# Substitutions in an antibody Fv against ribosome hibernation promoting factor

The target is ribosome hibernation promoting factor from Planctomycetota.

Target sequence: MNSPMKINTIARHVELTQTIEEYVMKKAERLPRYFDRIESIEIIIDKSHHDFEIEVISYIEHGDPIVARSESQDMYACIDQCMDRAVRQLSDHKSRLQDRKHNTGS

Starting Fv, numbered sequentially along each chain: VH: EVQLLESGGGLVQPGGSLRLSCAASGFTFSSYTMSWVRQAPGKGLEWVSAIRDDGGETYYADSVKGRFTISRDNSKNTLYLQMNSLRAEDTAVYYCAKGYFASSAFDFWGQGTLVTVSS VL: DIQMTQSPSSLSASVGDRVTITCRASQSVGILLNWYQQKPGKAPKLLIYAAAVLQSGVPSRFSGSGSGTDFTLTISSLQPEDFATYYCQQYYTDVHTFGQGTKVEIK

Modelled complex:
């Protein structure tokens, strides 16, 4: 591979500390362990009235982006829940690509 | 199923006032940002105003600031737009649109209500 | 305010053609850009959000790309039902500016 995977975080209606930004980055950097064909990851963090909201969007080489969402009143819980969800979606996607719908023959 | 139904459009003279309503059903109304988007006859879409889930923050296009007031009543699942000091350029179909989680994409739209500002 | 400029303003194409519409923001909006389709007399319909994420139920011939200031909507093989006007919209700010629209006509 010629390029490192790009990870970006966008904050809306909330100011992120450097500590939170680094926490998000460290969690996101581990996502390729579960599916290795990720071109980039975009992370959107927002705040509604009472909840933090996060989307983790994994842009994959071939196919639609994989999107995980979470909301929580606790920022770190929101990040952890969303990353766990992203892990499960990436793992499930990998499993679907390994499954072949070739049983019908031709 | 998500439904948005606008009402309150009609013919009004310049300088007049009109209040639009949007009745929402099929989703937890109080959890989403709501917007008004308008479209003048034969023209493109123009975002007008948005209101956050609890009503605590409101946003306006420059073209309507100071004249229009967006509000919501979460106990009635209803979005409102109070339009004052109406001008001919406010003539448009007004759409109610539902926000979508953190992306603020408008995933559901009403059918619109026509406002005509004419002497 | 962030201005959104679409190109072209209109185009004509045949069924089966690859169609490309561009949207340019006056400043960076990251990936916070949506695409909508509107047919005459109808409300707009969300096609793509976050620059490239297809909305549920949207045919796979639609795709989006770009980040920052330059974005593209592509229809890989134009169908008769794709005759419509297409709008981009940024949501980086809370003033959710639309592009002026691109009308796609079938030859």
């Amino acid at each position: 591979m010629n390029s490192p995977m790009k990870i970006n975080t966008i904050a809306r209606h909330v100011e992120l500390t450097q500590t939170i930004e680094e926490y998000v980055m460290k969690k996101a950097e581990r996502l390729p362990r579960y599916f290795d064909r990720i071109e980039s990851i975009e992370i959107i963090i927002d705040k509604s009235h009472h909840d933090f909201e996060i989307e983790v969007i994994s842009y994959i080489e071939h196919g639609d982006p994989i999107v995980a969402r979470s909301e929580s009143q606790d920022m770190y819980a929101c990040i952890d829940q969303c990353m766990d969800r992203a892990v499960r979606q990436l793992s499930d996607h990998k499993s679907r690509l390994q499954d072949r719908k070739h049983n019908t023959g031709s | 199923e998500v439904q948005l139904l606008e009402s309150g459009g009609g013919l009004v003279q310049p300088g007049g006032s009109l209040r639009l309503s949007c009745a929402a059903s099929g989703f937890t109304f109080s959890s989403y940002t709501m917007s008004w988007v308008r479209q003048a006859p034969g023209k493109g879409l123009e975002w007008v105003s948005a209101i956050r889930d609890d009503g605590g923050e409101t946003y306006y296009a420059d073209s309507v600031k100071g004249r229009f007031t967006i509000s919501r009543d979460n106990s009635k699942n209803t979005l409102y737009l109070q339009m004052n000091s109406l001008r001919a350029e406010d003539t448009a179909v007004y759409y109610c649109a539902k926000g979508y989680f953190a992306s603020s994409a408008f995933d559901f739209w009403g059918q619109g209500t026509l406002v005509t500002v004419s002497s | 305010d962030i201005q959104m400029t679409q190109s072209p303003s209109s185009l004509s194409a045949s069924v089966g053609d690859r169609v490309t519409i561009t949207c340019r923001a006056s400043q960076s909006v990251g990936i916070l850009l949506n695409w909508y389709q509107q047919k005459p007399g109808k409300a707009p319909k969300l096609l793509i959000y976050a620059a490239a994420v297809l909305q549920s139920g949207v045919p796979s011939r639609f795709s989006g790309s770009g980040s920052g200031t330059d974005f593209t909507l592509t229809i890989s093989s134009l169908q008769p039902e794709d005759f419509a006007t297409y709008y981009c919209q940024q949501y980086y700010t809370d003033v959710h500016t639309f592009g002026q629209g691109t009308k796609v006509e079938i030859k």

All structures and binding outcomes here are computed predictions, not measurements.

## CDR-H2 and CDR-L2

Step 1 is heavy-chain Arg52Glu+Asp54Leu. Arg52 lies against target His13 and hydrogen-bonds to it and to the target Lys47 backbone, while Asp54 rests on and hydrogen-bonds to target His49. The pair is predicted to be severely damaging, so the starting design remains the parent, the best design so far. No reliable complex emerges. Reversing one charge and removing another probably disrupts this polar network, though the effects cannot be separated.

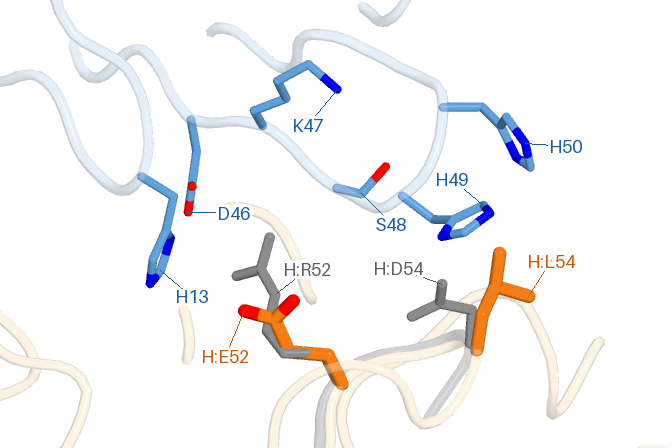
Heavy-chain Arg52Glu+Asp54Leu, overlaid on the parent's pose near target His13, Lys47 and His49, with old side chains gray, new ones orange and target residues blue. These views use one predicted model apiece and draw its polar contacts as dashes; the text follows the consensus of the predictions, so the two can differ.

Step 2 is light-chain Val53Trp, replacing a valine that sits against target Pro65 and Val67. This is predicted to be highly damaging and is dropped. The variant cannot be placed with confidence, perhaps because an indole is too bulky for this small hydrophobic patch.

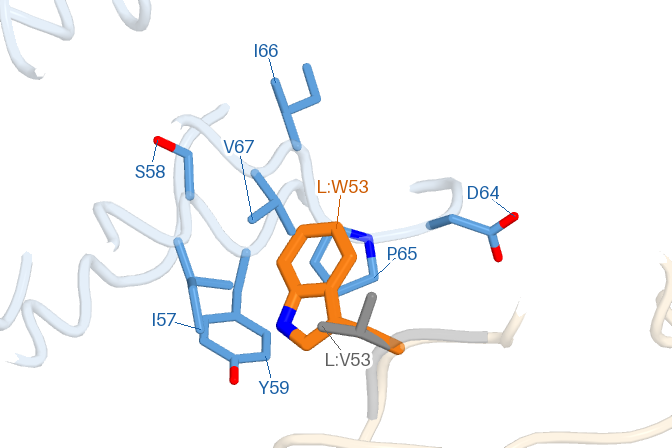
Light-chain Val53Trp, overlaid on the parent's pose near target Tyr59, Pro65 and Val67.

Step 3, heavy-chain Asp53Ala, changes a residue that only grazes target Ser48 and His49. The substitution is predicted to be severely damaging, and Asp53 stays. No dependable binding mode is found. Such light contact does not explain the loss; the aspartate may help shape CDR-H2.

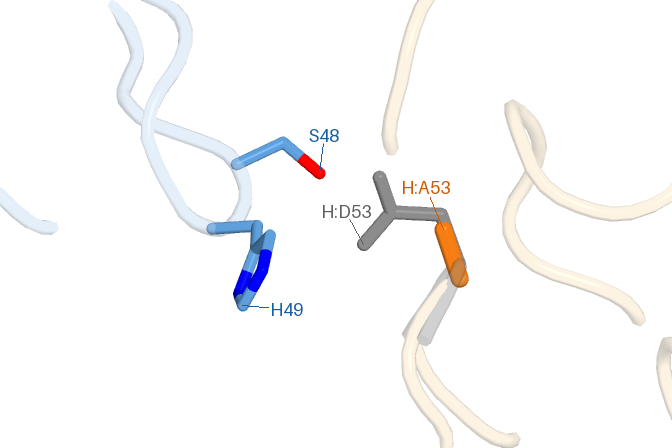
Heavy-chain Asp53Ala beside target Ser48 and His49.

## CDR-H3 and light-chain contacts along the strands

Step 4 is heavy-chain Phe101Arg. The CDR-H3 phenylalanine lies across target Glu53, Glu55, Arg69 and Glu71. Arginine is predicted to be very damaging and is discarded. The complex becomes uncertain despite the acidic neighbours, suggesting that this site values a flat ring over the target's side chains more than an opposite charge.

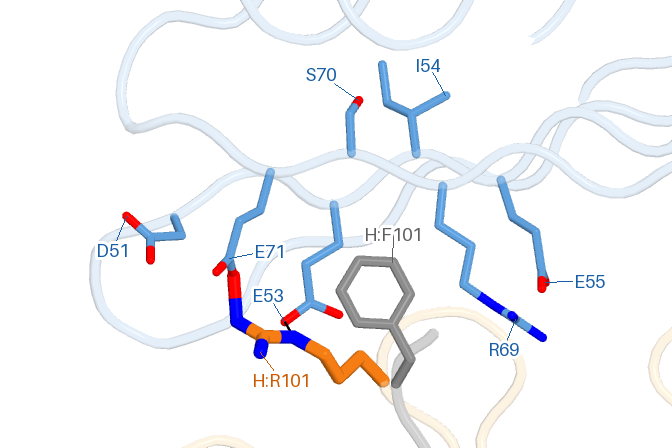
Heavy-chain Phe101Arg among target Glu53, Glu55, Arg69 and Glu71.

Step 5 makes light-chain Ile31Lys in CDR-L1, where isoleucine leans on target Glu42. The change is predicted to be tolerated, with no gain, so the parent stands. Lysine touches target Glu42 and Tyr59 without forming a salt bridge, and light-chain Asp94 stops packing against target His13. Lysine's long carbon chain may stand in for isoleucine.

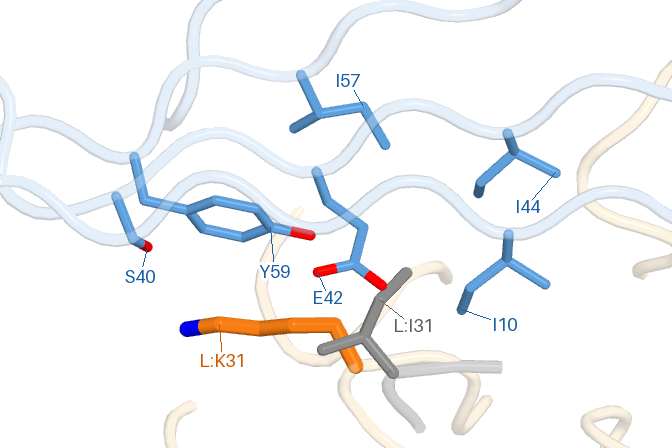
Light-chain Ile31Lys near target Glu42 and Tyr59.

Step 6 combines heavy-chain Phe101Val + light-chain Val53Trp. The old residues cover the target patch around Glu55 and Arg69 and the one at Pro65 and Val67, respectively. Together they are predicted to be severely damaging and are set aside. No convincing complex forms. Since Val53Trp does comparable harm alone, this says little about valine at heavy-chain position 101.

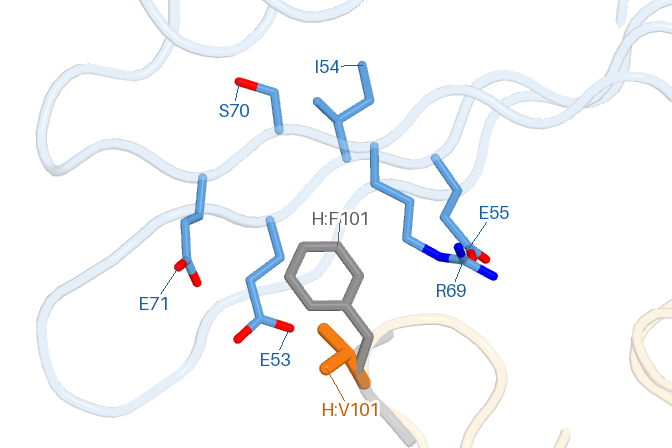
Heavy-chain Phe101Val, overlaid on the parent's pose near target Glu53, Glu55, Arg69 and Glu71.

## CDR-H1, CDR-L2 and CDR-H2

Step 7 is heavy-chain Ser31Lys, at a CDR-H1 serine with no consistent target contact. It is predicted to be advantageous, and the variant becomes the parent. Lysine forms a salt bridge with target Glu71, while heavy-chain Ala102 loses its backbone hydrogen bond to target Arg12. Reaching a carboxylate that serine does not engage is the likeliest benefit in this background.

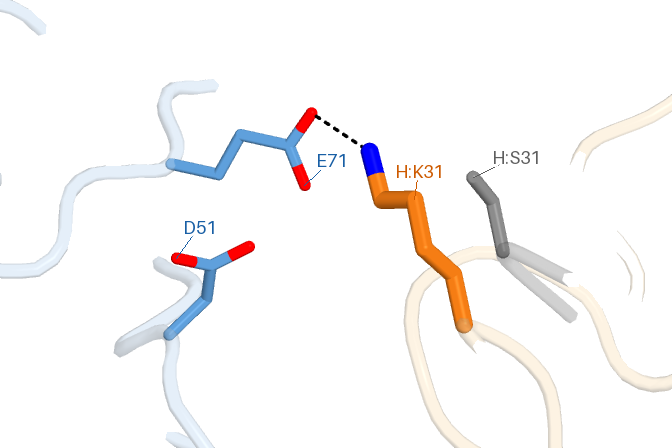
Heavy-chain Ser31Lys near target Asp51 and Glu71.

Step 8 tries light-chain Ala50Ser, where the alanine backbone hydrogen-bonds to target Tyr59. Serine is predicted to be damaging, so alanine is retained. The backbone bond survives, but light-chain Ile31 loses contact with target Ile44. The added hydroxyl may sit poorly among the nearby isoleucines and disturb their packing.

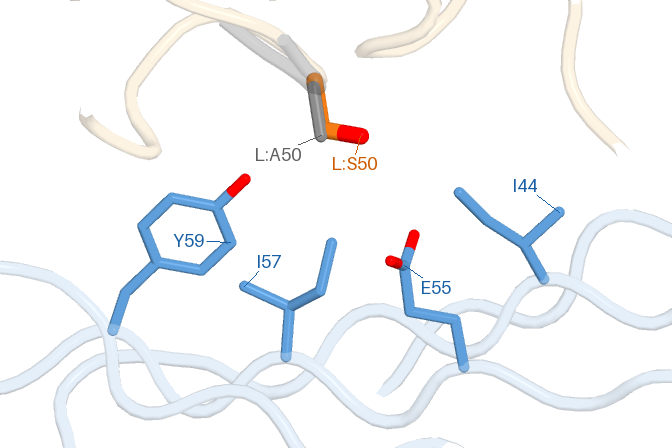
Light-chain Ala50Ser near target Ile44, Ile57 and Tyr59.

Step 9 is heavy-chain Asp53Tyr. In this parent, Asp53 rests on target His49 and hydrogen-bonds to its backbone. Tyrosine is predicted to be severely damaging and goes no further. It yields no trustworthy complex, just as alanine did. With both a smaller and a larger residue faring badly, the short carboxylate itself seems to matter.

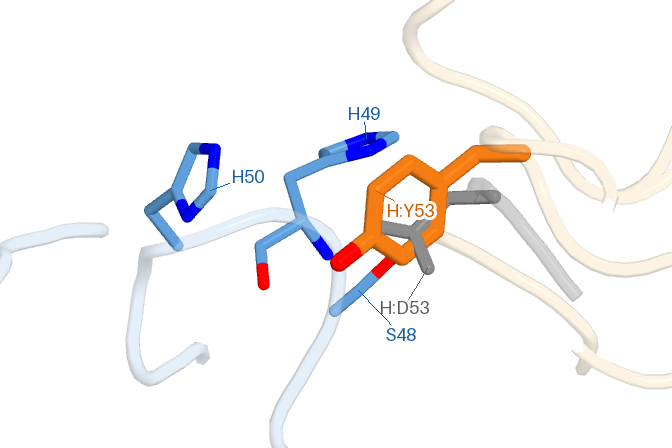
Heavy-chain Asp53Tyr beside target Ser48, His49 and His50.

## Around target Ile10 and Arg12

Step 10 is light-chain Tyr91Ser in CDR-L3, where the tyrosine backbone hydrogen-bonds to target Arg12. The smaller residue is predicted to be advantageous and joins the parent. Serine only brushes target Arg12, and light-chain Ala52 loses contact with target Pro65. However, heavy-chain Ala102 regains its bond to target Arg12 and meets target Ile44, and the heavy-chain Ser103 backbone bonds to target Glu55. Removing the ring probably lets CDR-H3 settle against the strands.

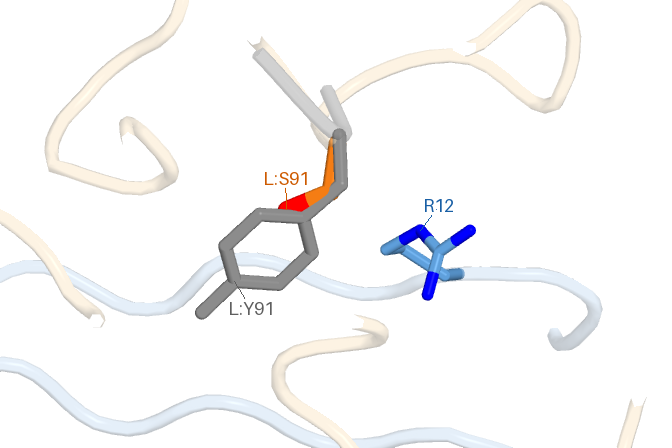
Light-chain Tyr91Ser beside target Arg12.

Step 11, light-chain Leu32Val, shortens a side chain that nestles against target Ile10 and Ile44. This is predicted to be damaging, and leucine stays. Valine loses target Ile44 and only skims target Ile10 and Arg12. It is hydrophobic too, but apparently lacks the necessary reach.

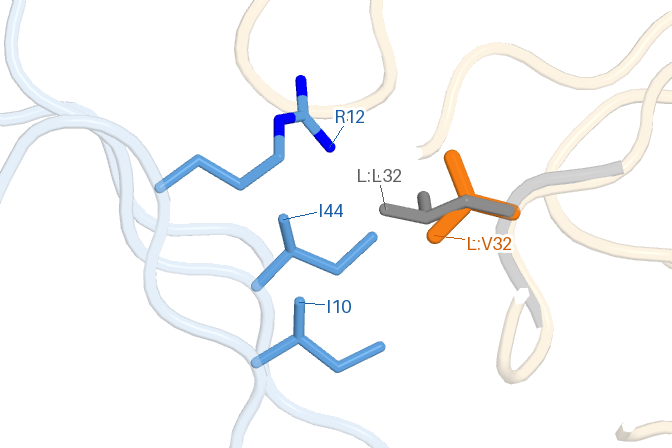
Light-chain Leu32Val near target Ile10, Arg12 and Ile44.

Step 12 pairs heavy-chain Tyr100Ser + light-chain Gly30Glu. Tyr100 lies against and hydrogen-bonds to target Arg69, while Gly30 hardly reaches target Ile10. The combination is predicted to be advantageous, and both substitutions carry forward. Ser100 has no lasting target contact. Glu30 hydrogen-bonds to target Asn8 and rests on target Ile10, although it approaches the like-charged target Glu42. Heavy-chain Ala102 gains contact with target Glu55, and light-chain Tyr92 packs less against target Ile10. The new contacts may outweigh the losses, but neither substitution can be credited alone.

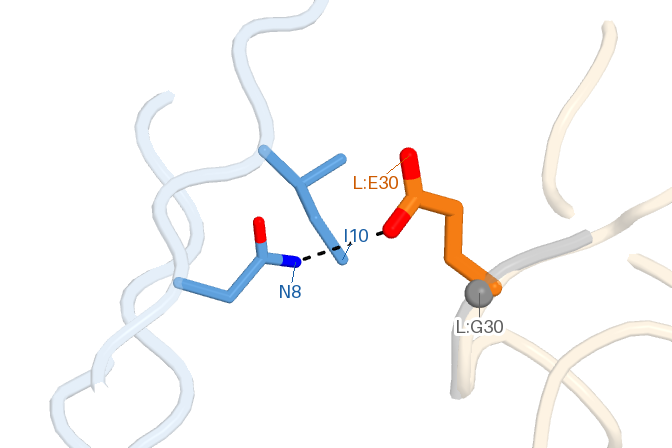
Light-chain Gly30Glu beside target Asn8 and Ile10.

## CDR-H3 and the surrounding loops

Step 13 is heavy-chain Phe101Tyr + light-chain Ala52Phe. Phe101 now spans target Glu53 to Glu55 and Arg69 to Glu71, and Ala52 touches target Tyr59. The pair is predicted to be damaging, leaving the parent unchanged. Tyr101 loses target Ile54 and Glu71, while Phe52 adds target Ile57 and Pro65. Light-chain Val53 also reaches target Ile57, but light-chain Leu32 leaves target Ile10. Extra bulk at either position may shift the Fv away from established contacts.

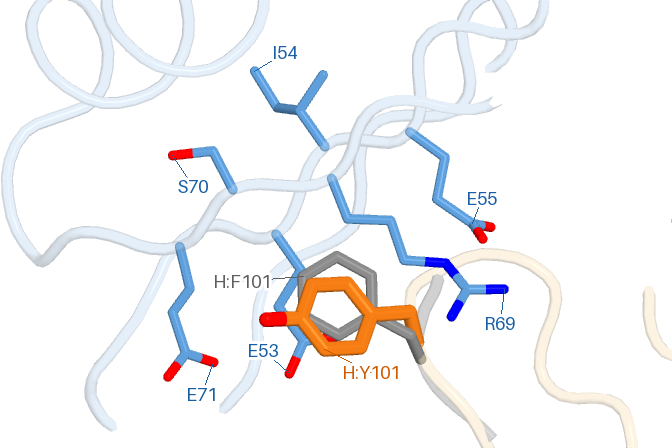
Heavy-chain Phe101Tyr among target Glu53, Ile54, Glu55, Arg69, Ser70 and Glu71.

Step 14 introduces heavy-chain Lys31Asp + light-chain Tyr92Leu. Lys31 holds the salt bridge to target Glu71, and Tyr92 has only marginal contact with target Ile10 and Arg12. These are predicted to be tolerated, without improvement, and neither is adopted. Asp31 puts a like charge near target Glu71, while the Leu92 backbone bonds to target Arg12 and light-chain Glu30 no longer sits close to target Glu42. Gains may offset losses, or the salt bridge may matter little in this parent.

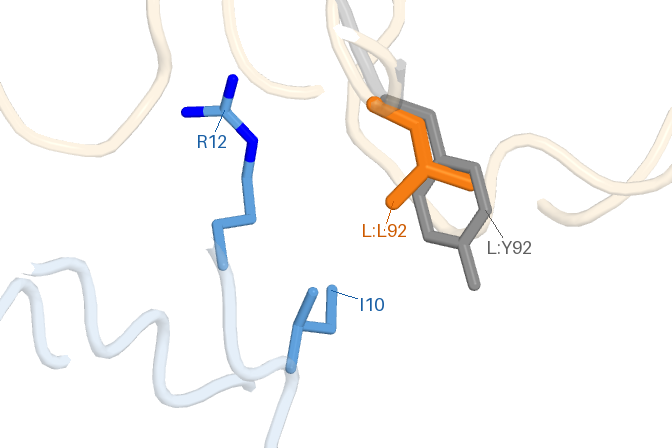
Light-chain Tyr92Leu beside target Ile10 and Arg12.

Step 15 is heavy-chain Ser104His, replacing a serine that hydrogen-bonds to target Arg12. Histidine is predicted to be tolerated but no better, so serine remains. His104 bonds to target Asp46 instead, and the light-chain Ser91 backbone picks up target Arg12. Heavy-chain Phe101 loses target Ile54, and heavy-chain Ser103 loses its bond to target Glu55. This looks like a roughly even exchange.

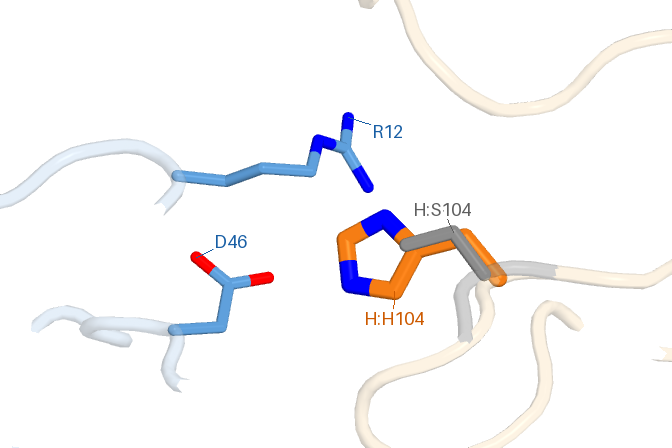
Heavy-chain Ser104His near target Arg12 and Asp46.

## Polar contacts from Arg12 to Arg69 of the target

Step 16 is light-chain Ala50Pro+Asp94Leu. The Ala50 backbone bonds to target Tyr59. Asp94 forms a salt bridge with target Arg12 and both touches and hydrogen-bonds to target His13. The prediction is that the pair is severely damaging, and it is discarded. Pro50 contacts target Ile57 without the Tyr59 bond, and Leu94 keeps only the packing against target His13. Light-chain Ser91 gains a backbone bond to target Arg12, but heavy-chain Ser103 loses target Glu55 and light-chain Ile31 loses target Ile10. Lost polar pairing is a plausible cause, with each substitution's share unknown.

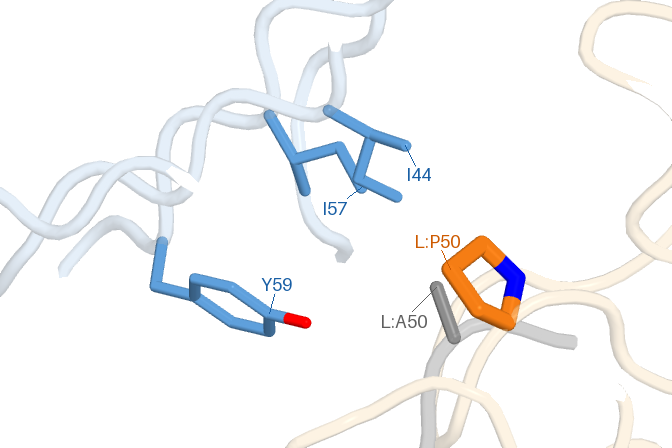
Light-chain Ala50Pro near target Ile44, Ile57 and Tyr59.

Step 17, light-chain Tyr49Phe, removes the hydroxyl from a framework tyrosine that hydrogen-bonds to target Arg69. It is predicted to be tolerated, bringing no advantage, and the parent keeps tyrosine. Phenylalanine makes only glancing contact with target Glu55 and Arg69. The lost bond apparently contributes little, perhaps because water can replace it.

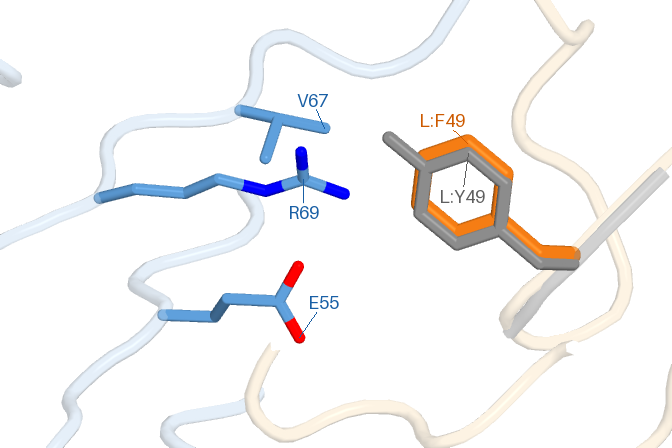
Light-chain Tyr49Phe near target Glu55, Val67 and Arg69.

Step 18 joins heavy-chain Ser104Gly + light-chain Ile31Asn. Ser104 bonds to target Arg12, and Ile31 lies against target Ile10 and Glu42. This combination is predicted to be highly damaging and is not kept. Gly104 scarcely contacts target Arg12. Asn31 retains target Glu42 and bonds to target Tyr59 but loses target Ile10. Light-chain Val53 gains target Ile57, while heavy-chain Phe101 and Ser103 both lose target Glu55. Each position accepted another residue earlier, so the cause may be specific to these two: glycine could loosen CDR-H3, or asparagine could offer too little nonpolar surface.

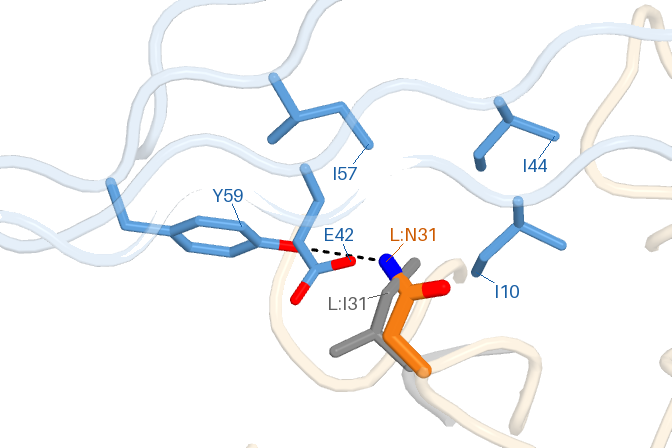
Light-chain Ile31Asn near target Ile10, Glu42 and Tyr59.

## The interface as a whole

The best design is the parent from step 12, carrying heavy-chain Ser31Lys+Tyr100Ser and light-chain Gly30Glu+Tyr91Ser. It is predicted to be far better than the start, and its interface is modelled with confidence.

Final Fv: VH: EVQLLESGGGLVQPGGSLRLSCAASGFTFSKYTMSWVRQAPGKGLEWVSAIRDDGGETYYADSVKGRFTISRDNSKNTLYLQMNSLRAEDTAVYYCAKGSFASSAFDFWGQGTLVTVSS VL: DIQMTQSPSSLSASVGDRVTITCRASQSVEILLNWYQQKPGKAPKLLIYAAAVLQSGVPSRFSGSGSGTDFTLTISSLQPEDFATYYCQQSYTDVHTFGQGTKVEIK

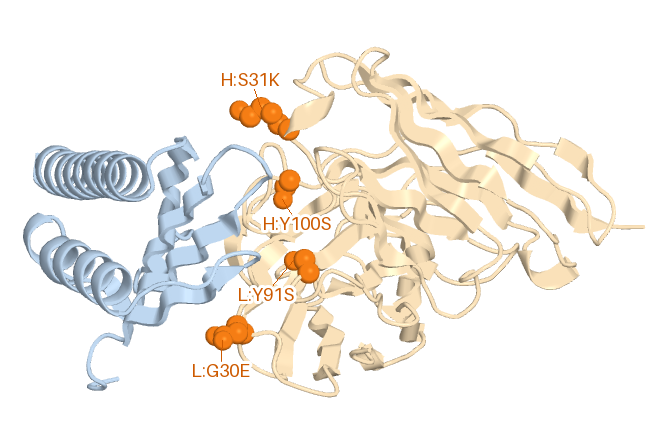
The final complex, with the target pale blue, the binder pale orange and side chains that differ from the start as orange spheres.

On the target's strands, the predictions favor well-fitted nonpolar side chains: heavy-chain Phe101 over target Glu53, Glu55 and Arg69, light-chain Leu32 reaching target Ile10 and Ile44, and light-chain Ala50 and Val53 near target Tyr59 and Pro65. A small residue at light-chain position 91 appears to help CDR-H3 lie close.

Toward the target's loops, they favor polar partners. Heavy-chain Asp53 at target His49 has the clearest support. Heavy-chain Arg52 and Asp54 at target His13, Lys47 and His49, and light-chain Asp94 at target Arg12 and His13, also seem worth keeping, though each was changed only within a pair.

The margins are more permissive. Heavy-chain Lys31 opposite target Glu71 is favored but may be replaceable, and light-chain Glu30 at target Asn8 is favored together with heavy-chain Ser100. Hydrogen bonds to target Arg69 appear dispensable.

The predictions argue against arginine at heavy-chain position 101, losing the aspartate at heavy-chain position 53, shortening light-chain Leu32, adding a hydroxyl at light-chain position 50 and placing tryptophan at light-chain position 53.